The starting design is a 122-residue nanobody set against the epsilon subunit of DNA-directed RNA polymerase from Lactobacillaceae. Every structure and effect described here is predicted, and none comes from a binding measurement.

Target: MIYKVLYQPNPQENPKRESTKSLYLNANTEAEVRDLIRDNTSYTVEYIQPLAGKHLEFEQKEPGFKITEFK

Starting design: EVQVVESGGGLVQPGGSLRLSCAASGFPFPFSDYIVGWYRQAPGNQHERVAIIFPDGSTKYPDSVKGRFTISRDNAKNTGYLQMNSLKSEDTAVYYCATEYVYSRSGGGDYWGQGTQVTVSS

Structure prediction before any mutation:
Amino acid sequence: MIYKVLYQPNPQENPKRESTKSLYLNANTEAEVRDLIRDNTSYTVEYIQPLAGKHLEFEQKEPGFKITEFK
Amino acid sequence: EVQVVESGGGLVQPGGSLRLSCAASGFPFPFSDYIVGWYRQAPGNQHERVAIIFPDGSTKYPDSVKGRFTISRDNAKNTGYLQMNSLKSEDTAVYYCATEYVYSRSGGGDYWGQGTQVTVSS
């Protein structure tokens, strides 16, 4: 399942709207998404949105859409 | 026309309470799919996020207001709320409601109100 993750890239800053970023992950559960972010980044997760159906299709059509892969 | 209008500000004594409202209208997508945030700005400062509520109902607060402020929403009324209790003089600021569509990749569909003044003074 594809998850959209809203996150703060700098954990020491007070959260601001303009500093919130998004990335997309393929995972089986929200818990797996949190584990992937914790294990591979220093990001603070703000929100995790499962994407399916027309919402996924809409976001996939945007230029620069990609699934983030950690290795 | 998309509108976000804050109300409920005013003058209150330290230790008092206020409830702010954020009325949304004309949004191109269901209000329930928007993130709602409350921000405040005092003269000479950058704005600070004091509360945020996501489409799943989860919330976040900075330590400066945690336990005193509560964000909520009523999706049937297209309205967000900020309950402010135990107010302190340092809470004096203009309070803004901001909304963002959750399926926007970055910043798209971002709507702000004009703000409502909150003054905490003895």

Numbering runs sequentially along each chain, without an antibody scheme. The binder's CDR2 loop lies against a target strand carrying Glu46 and Tyr47. CDR3 makes backbone hydrogen bonds to target Lys4 and reaches the helix around His55 and the loop beyond it. The binder's framework meets target Pro15, Lys16 and Arg17, and forms a salt bridge with Glu46. Each step makes replacements in the parent, the best binder so far.

## Step 1: positions 54 and 58

Phe54 to Glu comes with Ser58 to Thr. Phe54 rests on target Glu46 and Tyr47, while Ser58 only grazes Tyr47. Binding is expected to fall sharply, so the parent stays. The variant has no reliable placement on the target. Plausibly, trading a ring for an acid beside Glu46 both removes packing and adds repulsion.

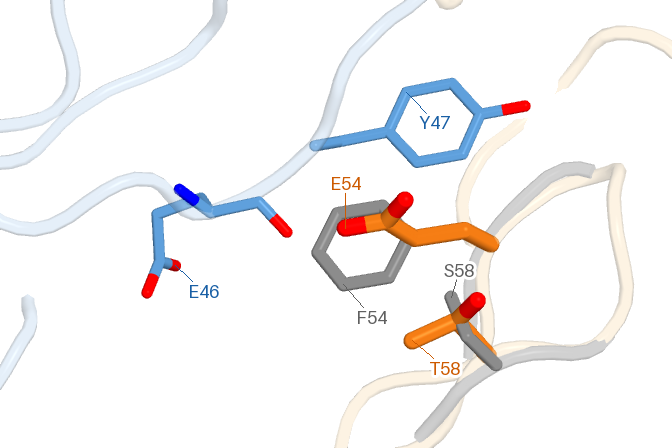
Phe54 to Glu and Ser58 to Thr, overlaid on the parent's pose near target Glu46 and Tyr47, with old side chains gray, new ones orange and target residues blue. In every panel, a dashed line is a polar contact in that particular model; the text follows the consensus of the predictions, so the two can differ.

## Step 2: position 55

Pro55 to Ala alters a residue lying against target Tyr47. The variant should bind far less tightly than the parent and is dropped. Its bound position is uncertain, but proline restricts the backbone, so it may hold CDR2 in a useful shape.

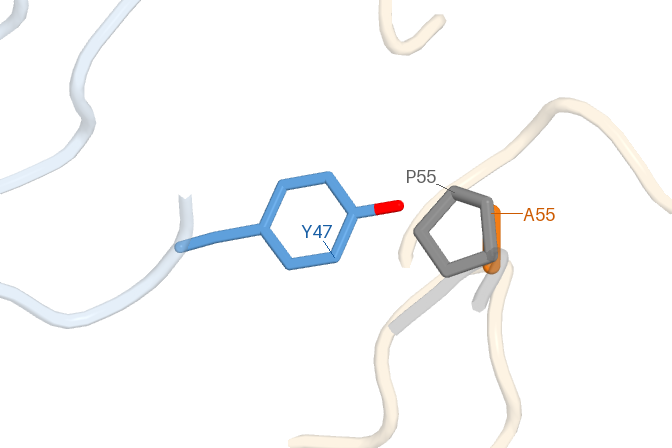
Pro55 to Ala, beside target Tyr47.

## Step 3: positions 102 and 110

Val102 to Tyr accompanies Asp110 to Leu. Val102 touches target Tyr47 and Gln49 and hydrogen-bonds to Lys4 through its backbone; Asp110 forms a salt bridge with target Arg17. The predicted outcome is a large loss of binding, and the parent stands. No dependable complex emerges. Tyrosine may be too bulky and leucine cannot pair with a charge, so either could be responsible.

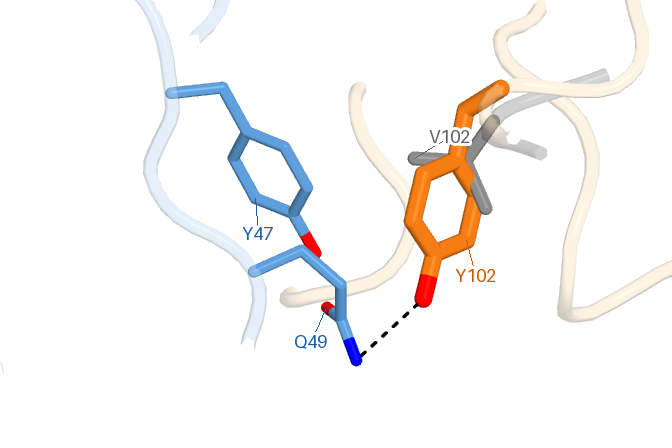
Val102 to Tyr, with target Tyr47 and Gln49.

## Step 4: positions 54 and 100

Phe54 to Asn replaces the ring on target Glu46 and Tyr47, and Glu100 to Asp shortens a side chain that brushes target Arg17. The variant is predicted to lose affinity and is set aside. It cannot be placed with confidence, though lost aromatic packing is a reasonable suspect.

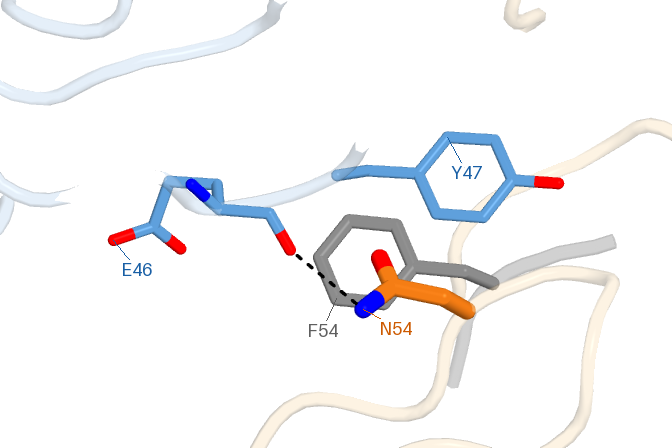
Phe54 to Asn, with target Glu46 and Tyr47.

## Step 5: positions 56 and 103

Asp56 to Asn is paired with Tyr103 to Phe. Asp56 touches target Tyr47; Tyr103 lies on target Gln49, Leu51 and His55, hydrogen-bonding to Gln49 and His55. The computed verdict is a gain, and this variant becomes the parent.

Both new residues keep their packing partners, although Phe103 gives up the hydrogen bonds. A hydroxyl must shed water to enter an interface, and its bonds may not repay that cost here. Alternatively, neutral Asn56 may suit a strand bearing an acid.

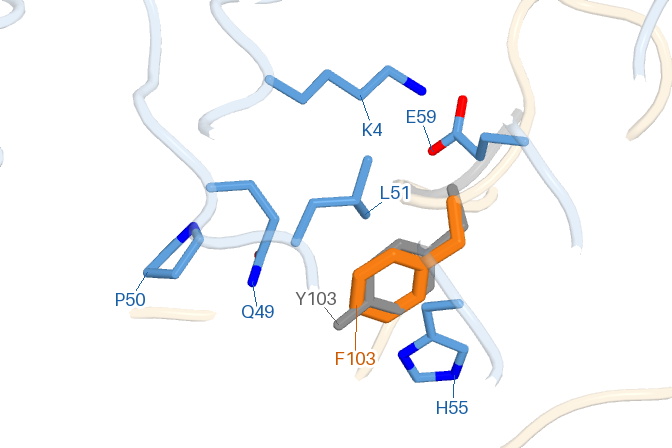
Tyr103 to Phe, with target Gln49, Leu51 and His55.

## Step 6: positions 103 and 105

Phe103 to Thr comes with Arg105 to Ser. Phe103 covers target Gln49, Leu51 and His55, while Arg105 lies along target Tyr24, Glu62 and Phe65 and bonds to the Pro63 backbone. Binding is expected to decrease greatly, so the parent stays. The pose is unresolved; probably these small side chains leave too much surface uncovered.

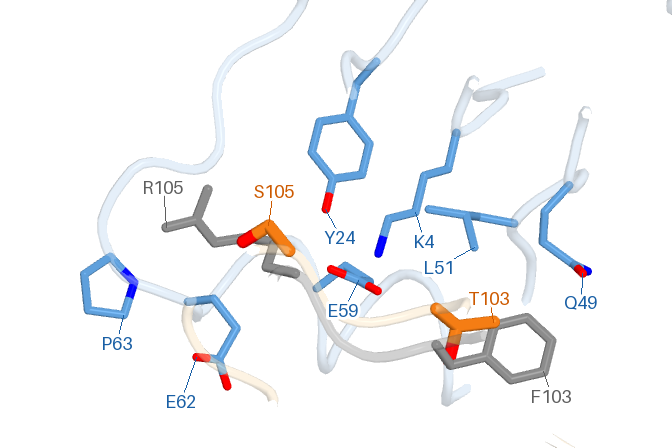
Phe103 to Thr and Arg105 to Ser, near target Tyr24, Gln49, Leu51 and Glu62.

## Step 7: positions 54 and 102

Phe54 to Lys and Val102 to Lys change two neighbors of target Tyr47, the first also touching Glu46. The variant should bind much more weakly and is discarded. No trustworthy pose results. Lysine might seem a partner for Glu46, but burying charges in place of hydrophobic groups likely costs more than it returns.

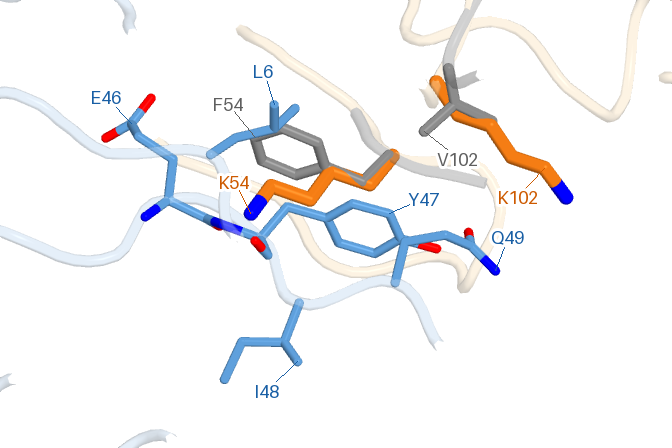
Phe54 to Lys and Val102 to Lys, overlaid on the parent's pose near target Leu6, Glu46, Tyr47 and Gln49.

## Step 8: positions 33 and 105

Asp33 to Glu, in CDR1, joins Arg105 to His. Asp33 has no lasting target contact; Arg105 meets target Tyr24, Glu62, Pro63 and Phe65. The modelled outcome is a gain in binding, and both replacements carry forward.

Glu33 now hydrogen-bonds to target His55, presumably thanks to its extra carbon of reach. His105 retains the packing against target Tyr24 and Glu62 and the bond to the Pro63 backbone. Either replacement could supply the gain.

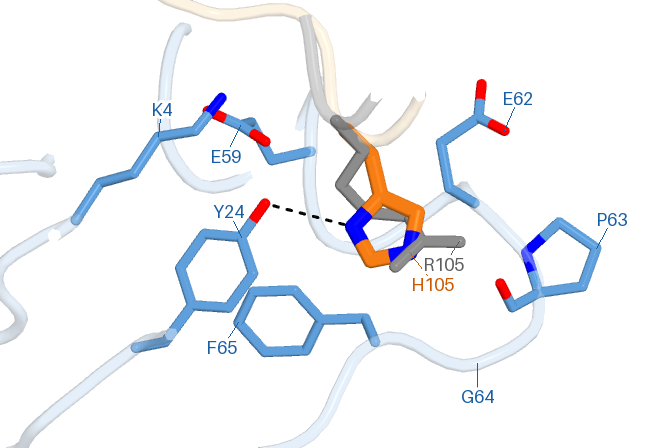
Arg105 to His, with target Tyr24, Glu62, Pro63 and Phe65.

## Step 9: positions 60 and 100

Lys60 to Leu comes with Glu100 to Trp. Lys60 leans on target Glu46, and in this parent Glu100 forms a salt bridge with target Arg17. The variant is predicted to gain affinity and becomes the parent.

Leu60 still touches Glu46, and Trp100 lies against Arg17, where an aromatic face can suit arginine's flat, charged tip. Elsewhere, binder Phe54 reaches target Leu6, and binder Ser104 and His105 gain hydrogen bonds to target Glu62 and Glu59 respectively, suggesting a closer overall fit.

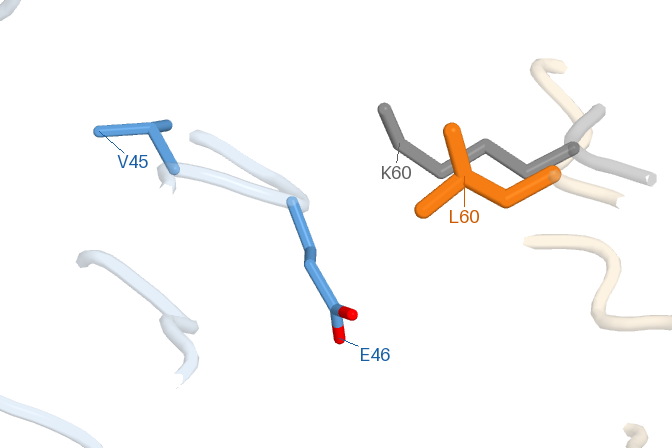
Lys60 to Leu, beside target Val45 and Glu46.

## Step 10: positions 33 and 100

Glu33 to Asp and Trp100 to Asp alter the partners of target His55 and Arg17 respectively. The computed verdict is a loss, and the parent stays. Asp33 no longer reaches His55, and binder Ser104 and His105 lose hydrogen bonds. Asp100 does form a salt bridge with Arg17, which apparently fails to compensate.

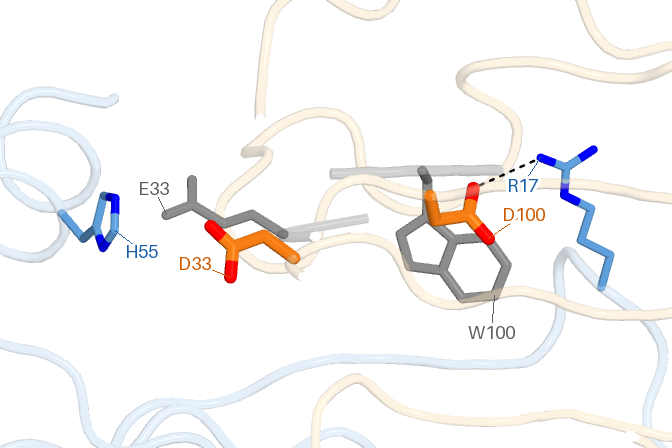
Trp100 to Asp and Glu33 to Asp, with target Arg17 and His55.

## Step 11: positions 54 and 58

Phe54 to Tyr accompanies Ser58 to Ile. Phe54 sits among target Leu6, Glu46 and Tyr47, and Ser58 skims Tyr47. Binding is expected to drop steeply, so neither is kept.

Tyr54 hydrogen-bonds to Glu46 but leaves Leu6, Ile58 makes no stable contact, and binder Ser106 loses touch with target Glu62. The site may prefer a wholly nonpolar ring, although Phe54 is never replaced alone.

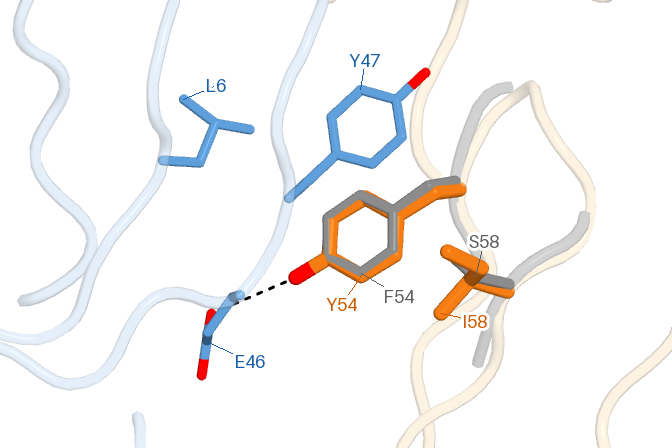
Phe54 to Tyr and Ser58 to Ile, with target Leu6, Glu46 and Tyr47.

## Step 12: position 102

Val102 to Leu enlarges a residue that touches target Tyr47 and bonds through its backbone to Lys4. The variant should bind more tightly, and it becomes the parent. Leu102 keeps both contacts and adds target Gln49, while binder Pro55 slips off Tyr47. This lone replacement earns the credit, probably by filling the space more completely.

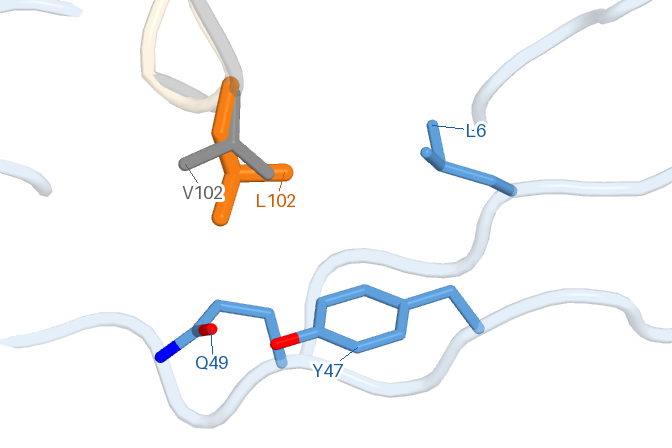
Val102 to Leu, with target Leu6, Tyr47 and Gln49.

## Step 13: positions 100 and 103

Trp100 to Tyr changes the ring on target Arg17, and Phe103 to His the ring on target Gln49, Leu51 and His55. The predicted outcome is a large loss of binding, leaving the parent in place.

Tyr100 still meets Arg17. His103 hydrogen-bonds to His55 but loses Leu51, and binder Glu33, Ser104 and His105 each lose a hydrogen bond. A smaller, polar ring may be a poor match for the patch around Leu51.

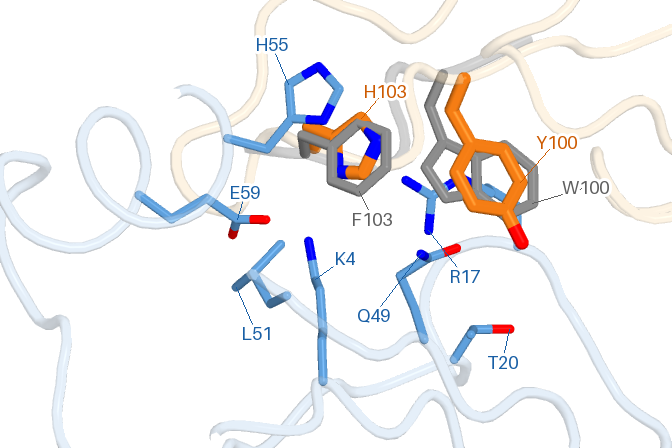
Phe103 to His and Trp100 to Tyr, near target Arg17, Gln49, Leu51 and His55.

## Step 14: positions 103 and 105

Phe103 to Thr comes with His105 to Asn. Phe103 occupies the target's Leu51 patch, while His105 hydrogen-bonds to target Tyr24, Glu59 and Glu62 and the backbone of Pro63 and Phe65. The variant is predicted to lose much of its affinity and is dropped. It finds no convincing placement, perhaps because two CDR3 anchors go at once.

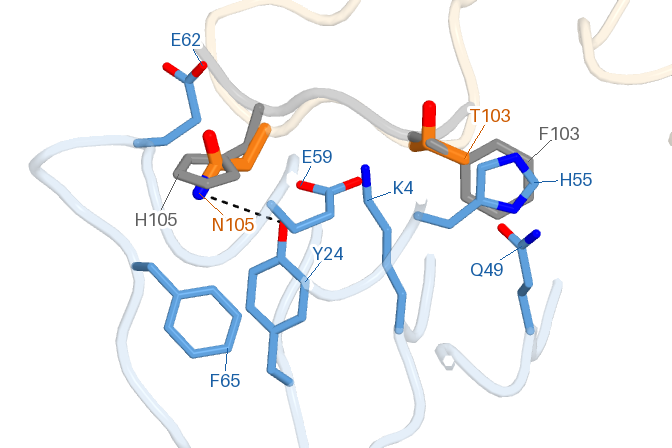
His105 to Asn and Phe103 to Thr, near target Tyr24, Gln49, His55 and Glu62.

## Step 15: positions 100 and 102

Trp100 to Glu and Leu102 to Val restore two starting residues. Trp100 covers target Arg17, and Leu102 touches target Tyr47 and Gln49. The computed verdict is a loss, so the parent stays.

Glu100 holds no steady contact and Val102 loses Gln49. Binder Pro55 regains Tyr47, but binder Phe29 and Tyr39 part from target Phe58 and Lys16. Reduced packing is the likely cause.

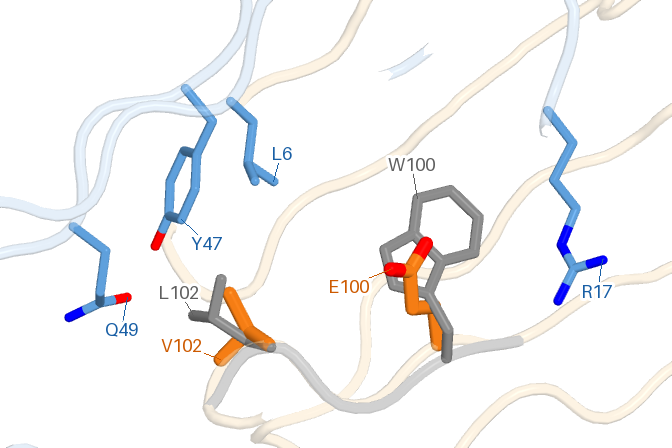
Leu102 to Val and Trp100 to Glu, with target Leu6, Arg17, Tyr47 and Gln49.

## Step 16: positions 100 and 105

Trp100 to Asp replaces the ring on target Arg17, and His105 to Arg the hub of hydrogen bonds around target Glu62. Binding is expected to decrease greatly, and the parent is retained.

Asp100 scarcely reaches Arg17. Arg105 gains a salt bridge with Glu62 but lacks the bonds to target Glu59 and Phe65, and binder Phe29 and Tyr39 again lose contacts. Opposite charges seem a poor substitute for close fit here.

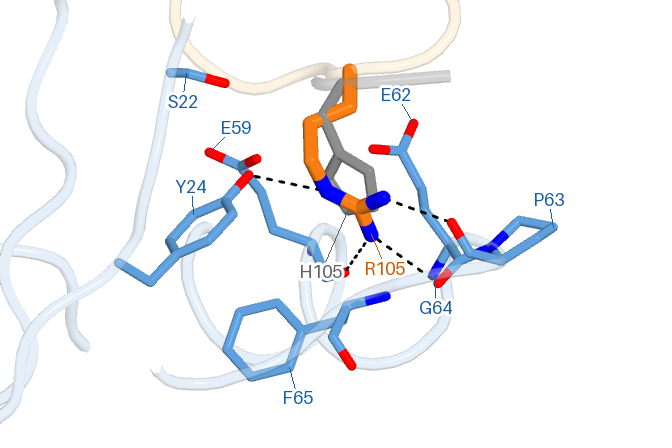
His105 to Arg, with target Tyr24, Glu59, Glu62 and Phe65.

## The resulting design

The best design comes from step 12: EVQVVESGGGLVQPGGSLRLSCAASGFPFPFSEYIVGWYRQAPGNQHERVAIIFPNGSTLYPDSVKGRFTISRDNAKNTGYLQMNSLKSEDTAVYYCATWYLFSHSGGGDYWGQGTQVTVSS

It carries Glu33, Asn56, Leu60, Trp100, Leu102, Phe103 and His105. It is predicted to bind far better than the start, with a confidently modelled interface.

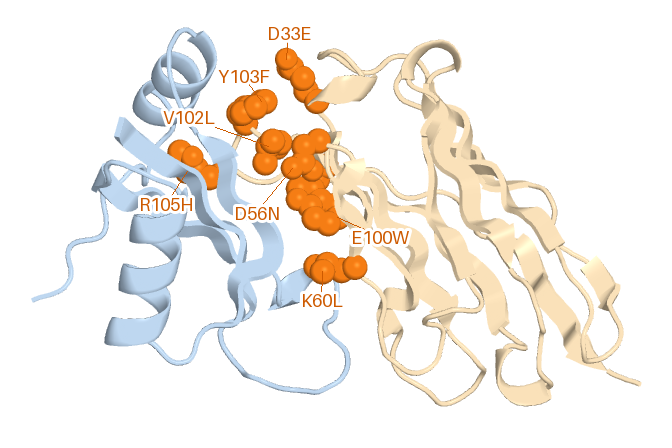
The whole final complex, target pale blue and binder pale orange, with side chains that differ from the start as orange spheres.

The predictions favor hydrophobic cover for the target's Leu6, Tyr47, Gln49 and Leu51, supplied by binder Phe54, Leu102 and Phe103, with Pro55 retained in CDR2. At target Arg17 they favor binder Trp100, alongside Trp112 and the Asp110 salt bridge. Polar contacts seem to need the right reach: binder Glu33 to target His55, and binder His105 to target Tyr24, Glu59 and the Glu62 loop.

Only the preferences for Pro55 and Leu102 rest on single replacements. The paired steps argue against polar or charged groups at binder position 54, acids at 100, tyrosine or lysine at 102, threonine or histidine at 103, and small side chains at 105. Above all, the predictions favor keeping close packing over trading it for one more hydrogen bond or salt bridge.